The target is a bacterial GIY-YIG nuclease family protein.

Target sequence: MTGRPSAGSETEAGRWFVYLVRCADDTLYTGVAHDDVARRLAEHDAGKGAKYTRGRGPVSLLATAGPMARGDALRLELKIKRVPREEKLATLLAVAEG

Starting nanobody, numbered sequentially along the chain: DVQLQESGGGLVQAGGSLRLSCAASGSITGIDIMGWWRQAPGKEREFVARIFSSGSAYLADSVKGRFTISIDSAENTLALQMNRLKPEDTAVYYCFAVYYRTYWGQGTQVTVSS

Here is the predicted structure of the unmutated complex.
Amino acid sequence: MTGRPSAGSETEAGRWFVYLVRCADDTLYTGVAHDDVARRLAEHDAGKGAKYTRGRGPVSLLATAGPMARGDALRLELKIKRVPREEKLATLLAVAEG
Amino acid sequence: DVQLQESGGGLVQAGGSLRLSCAASGSITGIDIMGWWRQAPGKEREFVARIFSSGSAYLADSVKGRFTISIDSAENTLALQMNRLKPEDTAVYYCFAVYYRTYWGQGTQVTVSS
């Protein structure tokens, strides 16, 4: 019974996304968002996001992958962070968002 | 380095089934995401399905309910079971695997005749 959505709308299901952004200094940042990638990007631009992106805004979204389970999102995020810069976008695009 | 080899493509009548396989070899420890893309003549590549080593699978809306993706970790093979095939499923199907980069197979042709 764990993992079954409760009665009601789709908004009760946890949905996780992995995203890749380009920062203003042309560096790349990989992160995860629950439900709403756009809200997470706005947090980055407001200086409320990750320590890495503070002062590097605005960020430009390059790609997302999801929805997926939280554990899978975290594993993918770690994988993308270890992938060489020139492979990050292609790797995330291969996993695609649904 | 990782090498991927697809097999199982061919010609099939609409409504029929095919099972594609993708064998991974080489330095495959740490591959935990695999999947399929396809490309029809004159079209851009289209995502078909992916699966994590956790068993979590995701399929594109255009194939949900007809295709099933699975992984045989004992043989390090990825499979795509394709049922109720339609002419619009005609494409070259490419296997991919994510390690410290994305690796691609060379593709296998699937042709669905009406």

All structures and binding effects described here are computed, not measured.

## Candidate 1: p.Val98Met

The binder's Val98, in CDR3, rests against Lys79 and Thr91, both in target helices. Should the binder carry p.Val98Met, its predicted affinity falls sharply. No reliable bound arrangement emerges, possibly because the longer methionine overfills a space suited to compact valine. The starting design remains the current lead.

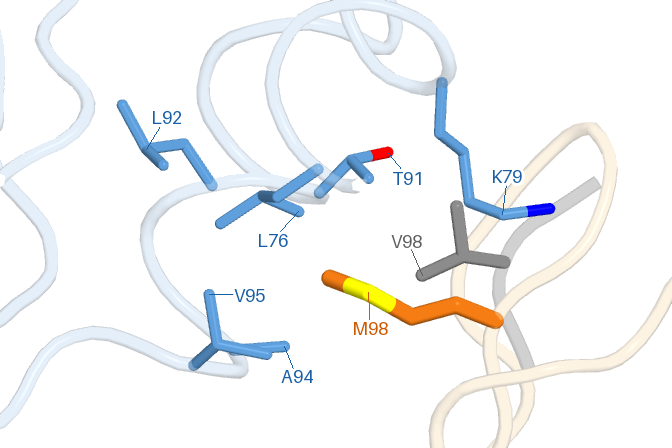
The p.Val98Met site near target Lys79, Thr91 and Val95, with the old side chain gray, the new one orange and target residues blue. Dashes in these pictures mark polar contacts in a single prediction; the text goes by what most predictions agree on, which may be fewer bonds.

## Candidate 2: p.Asp32Pro

Asp32, in the binder's CDR1, forms salt bridges with the target's Arg75 and Lys79. With p.Asp32Pro in place, modelled binding is much weaker than for the current lead. The complex cannot be placed with confidence. Proline removes the negative charge and constrains the backbone, and either could explain the loss.

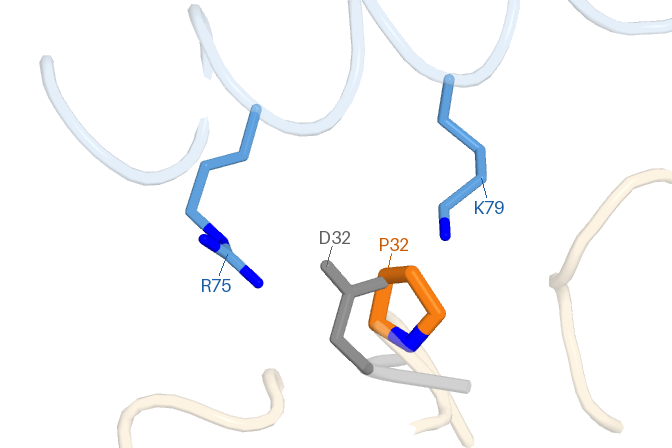
The p.Asp32Pro variant laid onto the earlier pose, beside target Arg75 and Lys79.

## Candidate 3: p.Ile33Val

The neighboring CDR1 residue, Ile33, leans on the target's Leu76. The computed effect of p.Ile33Val is favorable for binding. Valine, one methylene smaller, leaves Leu76 and only grazes target Val95. The contacts do not explain the gain, though a smaller hydrophobic group may let the surfaces settle together more easily. This candidate becomes the current lead.

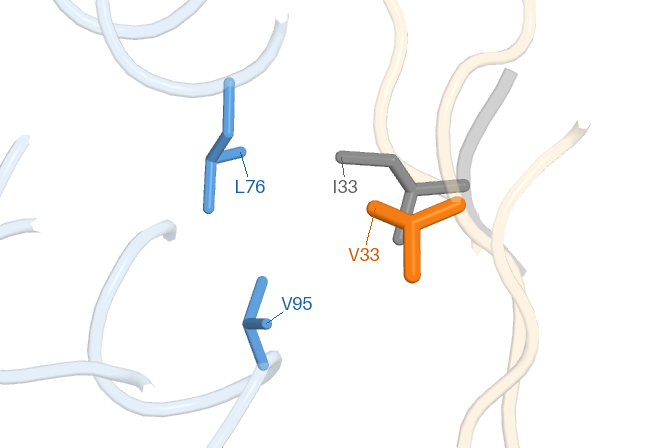
The p.Ile33Val site with target Leu76 and Val95.

## Candidate 4: p.Phe52Leu

In the current lead, Phe52 of CDR2 lies against the target's Met68, Asp72 and Leu76. The replacement p.Phe52Leu makes predicted binding far weaker, and no dependable pose is found. Leucine is also hydrophobic, so the site seems to need the breadth and flatness of the ring.

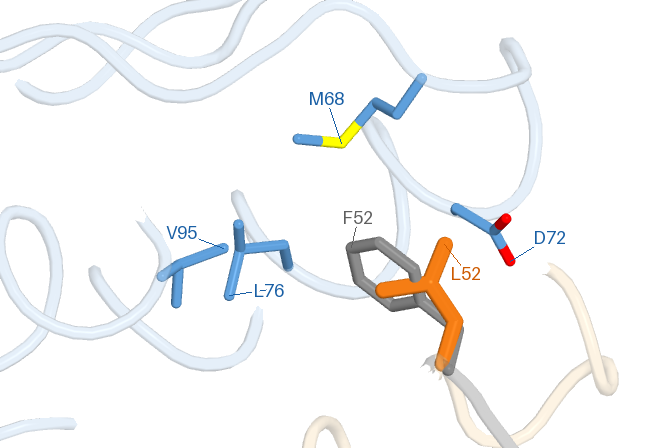
The p.Phe52Leu variant laid onto the earlier pose, among target Met68, Asp72, Leu76 and Val95.

## Candidate 5: p.Tyr58Lys

The binder's Tyr58, in CDR2, covers Gly98 at the target's C-terminus. Probably, p.Tyr58Lys leaves the binder holding the target less tightly in the model. Lysine forms a salt bridge with target Glu97, and binder Val33 and Phe47 gain packing, but binder Arg50 loses its hydrogen bond to the target's Val95 backbone. An exposed ion pair apparently cannot repay the loss of the ring and that bond.

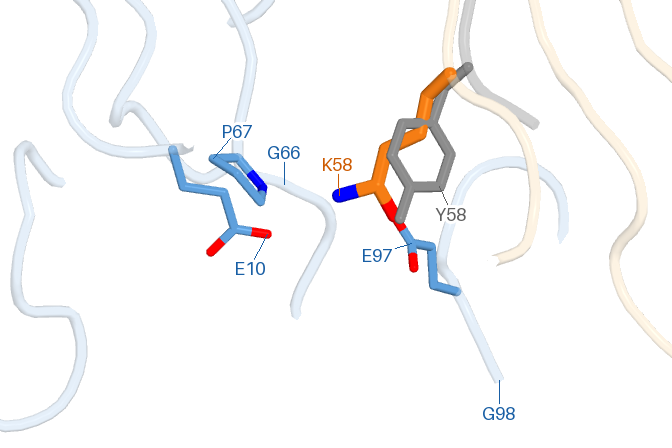
The p.Tyr58Lys site near target Pro67, Glu97 and Gly98.

## Candidate 6: p.Ser56Tyr

Ser56, also in CDR2, hydrogen-bonds to the target's Asp72. Should the binder carry p.Ser56Tyr, its affinity is expected to drop steeply. Tyrosine merely brushes Asp72, while binder Phe47 and Tyr58 come away from target Ala96 and Gly98. The bulky ring probably cannot put its hydroxyl where serine does.

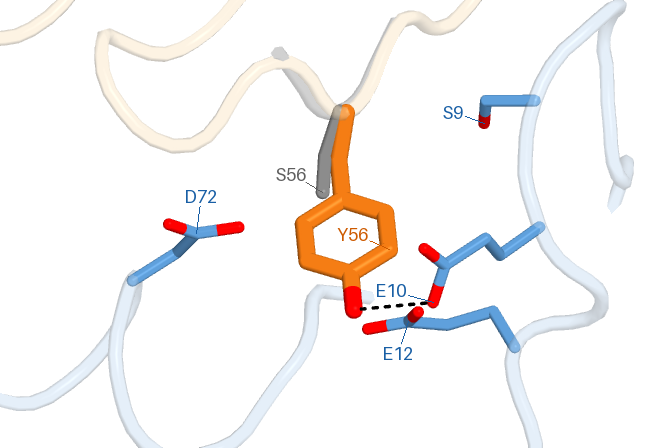
The p.Ser56Tyr site near target Glu10, Glu12 and Asp72, with the old binder laid onto the new pose.

## Candidate 7: p.Gly30Arg

Gly30, in CDR1, makes a backbone hydrogen bond to the target's Lys79. With p.Gly30Arg in place, predicted binding is weaker than for the current lead. Arginine finds no lasting partner, and binder Tyr58 leaves target Gly98, although binder Phe47 gains Glu97. Added positive charge may be unwelcome in a loop that faces the target's Arg75 and Lys79.

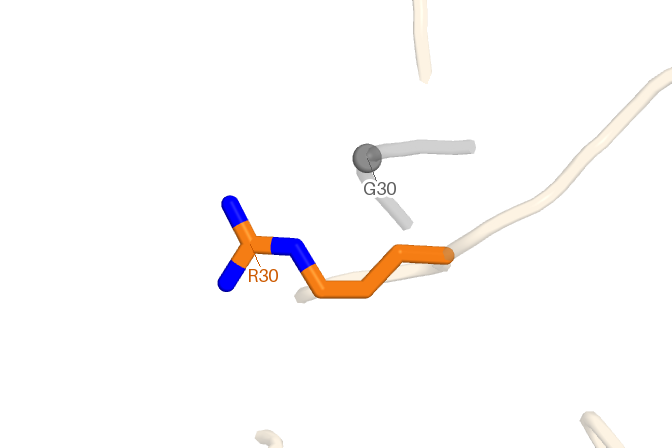
The p.Gly30Arg site, with no target residue near enough to be shown.

## Candidate 8: p.Ser54Tyr

Ser54 supplies another CDR2 hydrogen bond to the target's Asp72. The modelled effect of p.Ser54Tyr is unfavorable for binding. Tyrosine makes no stable contact, the binder shifts, and its Arg101 loses a salt bridge to target Glu87. As at position 56, a short hydroxyl side chain appears to suit Asp72 better.

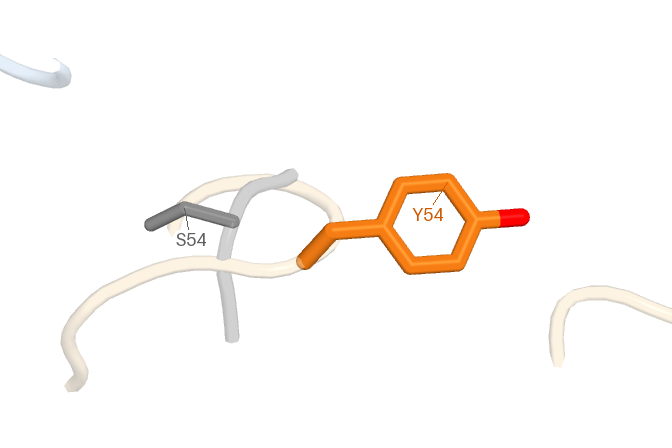
The p.Ser54Tyr site, with the old binder laid onto the new pose and no target residue close enough to draw.

## Candidate 9: p.Tyr58Pro

In the current lead, Tyr58 still sits on the target's Gly98. The replacement p.Tyr58Pro makes computed binding much weaker. Proline has no consistent target contact. Binder Arg50 loses its bond to the target's Pro67 backbone, Phe47 trades target Ala96 for Glu97, and Val33 gains packing on Val95. Beyond removing the aromatic ring, as lysine does, proline may distort the CDR2 strand.

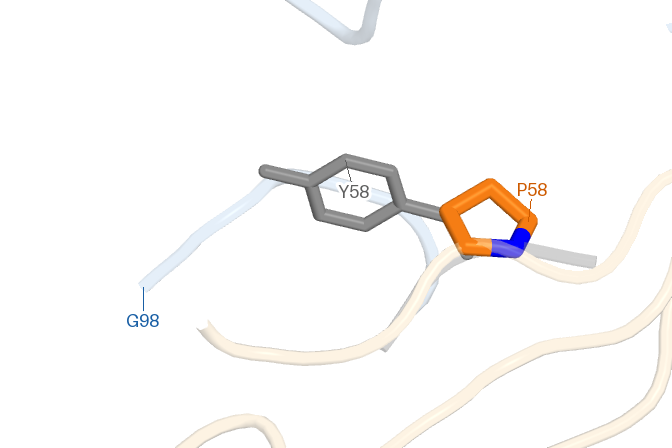
The p.Tyr58Pro site with target Gly98.

## Candidate 10: p.Tyr99Lys

Tyr99, in CDR3, has only glancing contact with the target's Lys79. Probably, p.Tyr99Lys leaves the binder less tightly bound, according to the prediction. Lysine skims target Lys79 and Val83, and binder Tyr58 loses Gly98. These faint local contacts explain little, though the ring may help shape CDR3.

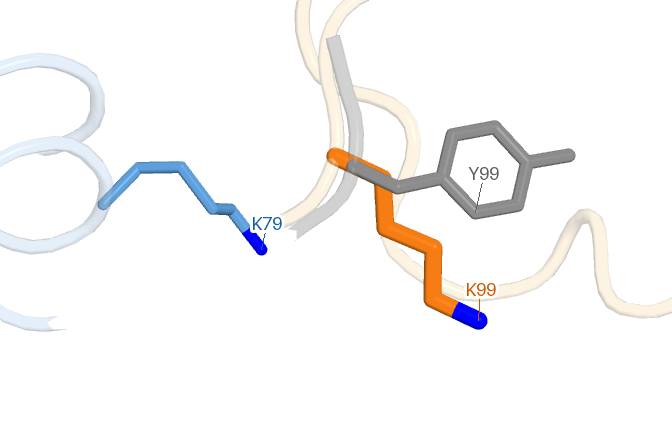
The p.Tyr99Lys site with target Lys79.

## Candidate 11: p.Tyr99Met

The same Tyr99, at the fringe of target Lys79, now gives way to an uncharged side chain. Should the binder carry p.Tyr99Met, its predicted affinity falls. Methionine also skims Lys79 and Val83, and binder Phe47 loses target Ala96. Since both flexible replacements do worse, the missing tyrosine is a likelier cause than charge repulsion alone.

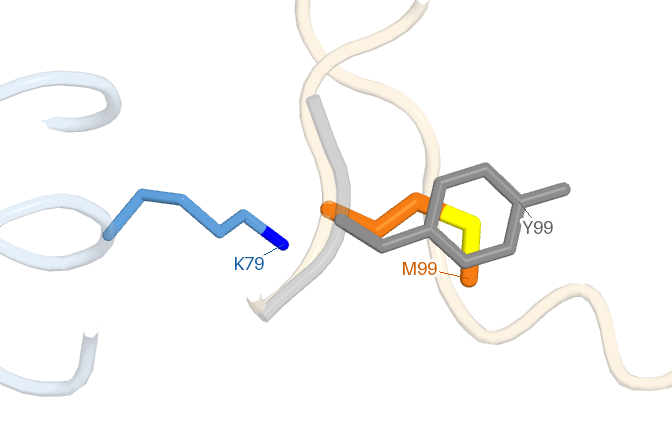
The p.Tyr99Met site with target Lys79.

## Candidate 12: p.Arg101Tyr

Arg101, in CDR3, lies along the target's helical Glu87 and forms a salt bridge with it. With p.Arg101Tyr in place, modelled binding is weaker than for the current lead. Tyrosine keeps the packing but cannot pair charges, which probably accounts for the loss. Elsewhere, binder Phe47 and Tyr58 meet target Glu97, and Tyr58 leaves Gly98.

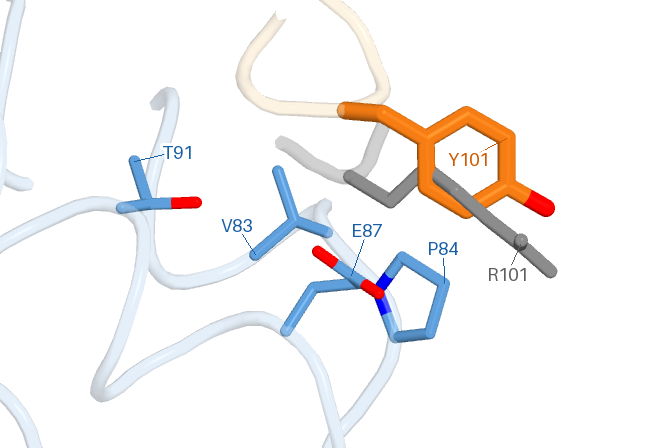
The p.Arg101Tyr site near target Val83, Pro84, Glu87 and Thr91.

## Candidate 13: p.Thr102Ala

Thr102, in CDR3, hydrogen-bonds to the target's Thr91. The predicted effect of p.Thr102Ala is favorable for binding. Alanine nestles against Thr91 and bonds to it through the backbone. Binder Trp37 gains packing on target Ala96, Arg50 gains a bond to that residue's backbone, and a backbone bond to target Lys79 now comes from Tyr99 instead of Gly30. The smaller side chain plausibly lets the binder sit closer to the helix. This candidate becomes the current lead, retaining Val33.

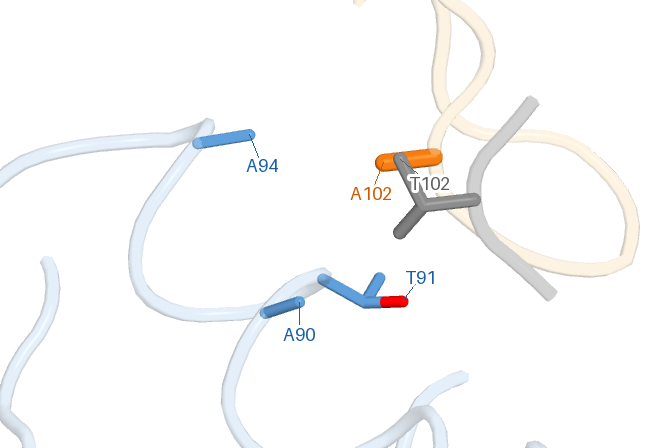
The p.Thr102Ala site with target Ala90, Thr91 and Ala94.

## Candidate 14: p.Ser53Gly

Ser53, in CDR2, makes only slight contact with the target's Arg75. The replacement p.Ser53Gly makes computed binding essentially no different. Glycine holds no contact, while binder Val98 picks up target Lys79. The serine side chain seems to contribute little, and the current lead stands.

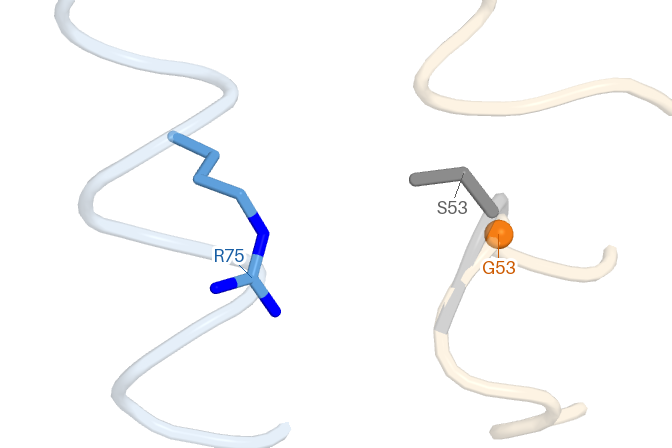
The p.Ser53Gly site with target Arg75.

## Candidate 15: p.Gly30Leu

In the current lead, Gly30 is only just within reach of the target's Lys79. Probably, p.Gly30Leu leaves the modelled binder holding the target about as tightly, and it is not carried forward. Leucine makes no persistent contact. Its tolerance fits a charge penalty for arginine, but arginine was tried while Gly30 still had a hydrogen bond to lose, so the comparison is imperfect.

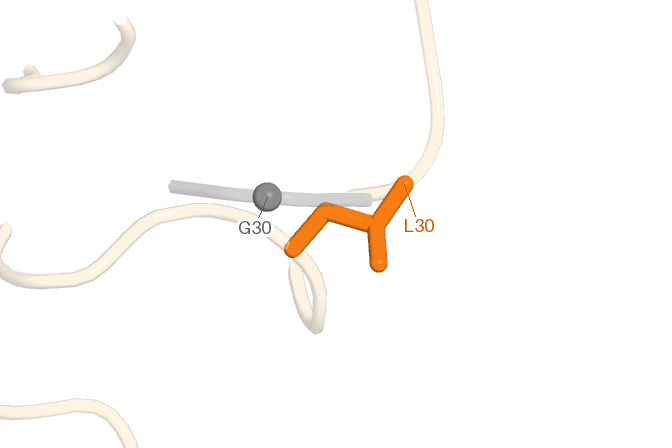
The p.Gly30Leu site, with no target residue within drawing distance.

## Candidate 16: p.Arg101Lys

The binder's Arg101 still packs and pairs charges with the target's Glu87. Should the binder carry p.Arg101Lys, its predicted affinity holds roughly steady. Lysine preserves both interactions. Together with the tyrosine result, this suggests that positive charge matters more than the group bearing it. The current lead keeps arginine.

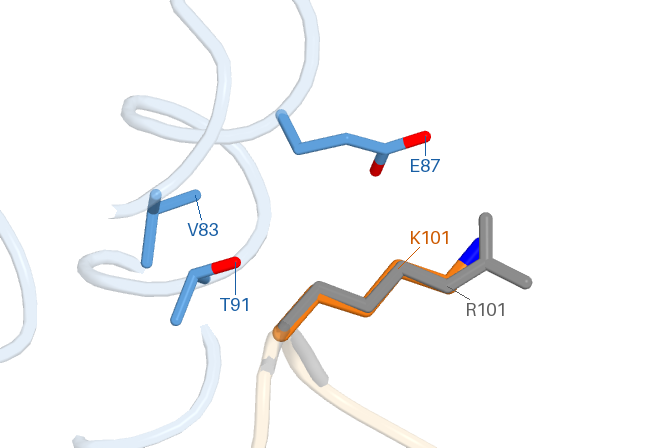
The p.Arg101Lys site with target Val83, Glu87 and Thr91.

## Candidate 17: p.Phe52Val

The binder's Phe52 now rests on the target's Met68 and Asp72. With p.Phe52Val in place, binding is predicted to be far weaker than for the current lead. No trustworthy pose results. Like leucine, valine probably offers too little surface to stand in for the ring.

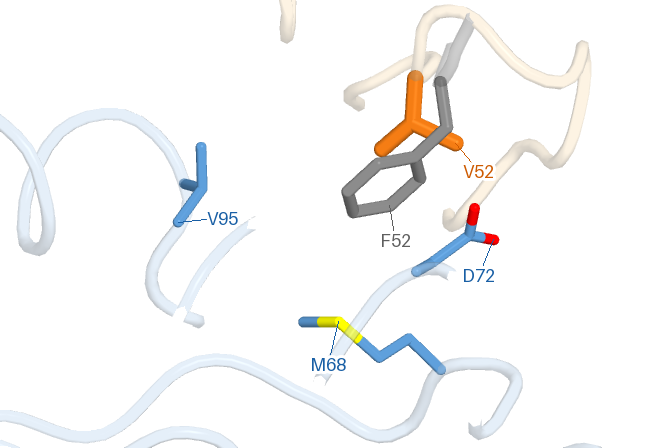
The p.Phe52Val site with target Met68, Asp72 and Val95.

## The resulting design

The best design is candidate 13, carrying p.Ile33Val + p.Thr102Ala. It is predicted to bind far better than the starting nanobody, with moderate confidence in the modelled interface.

Final sequence: DVQLQESGGGLVQAGGSLRLSCAASGSITGIDVMGWWRQAPGKEREFVARIFSSGSAYLADSVKGRFTISIDSAENTLALQMNRLKPEDTAVYYCFAVYYRAYWGQGTQVTVSS

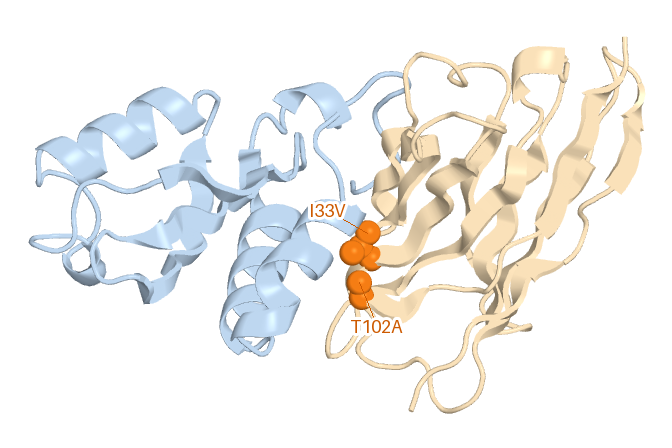
The final complex, with the target pale blue, the binder pale orange and the side chains from p.Ile33Val + p.Thr102Ala as orange spheres.

## What the target wants

The predictions favor an aromatic ring at binder position 52, over target Met68 and Asp72, and tyrosine at 58, over Pro67 and Gly98. Tyrosine is also preferred at 99. Serine suits 54 and 56, near target Asp72, although only Ser54 keeps its hydrogen bond in the final model. Charges should complement the target: aspartate at 32 for Lys79, and arginine or lysine at 101 for Glu87. Compact side chains do best at 33 (valine), and at 98 (valine) and 102 (alanine), both against target Thr91.

The binder's Trp37, Phe47, Arg50, Phe96 and Trp104 hold the target's Ala94 to Ala96 stretch through packing and hydrogen bonds to its backbone, though none was varied. Glycine at 53 and leucine at 30 are tolerated without predicted gain.

The predictions argue against aliphatic substitutes at 52, proline at 32 or 58, tyrosine at 54 or 56, methionine at 98, arginine at 30, flexible chains at 58 or 99, and loss of the positive charge at 101.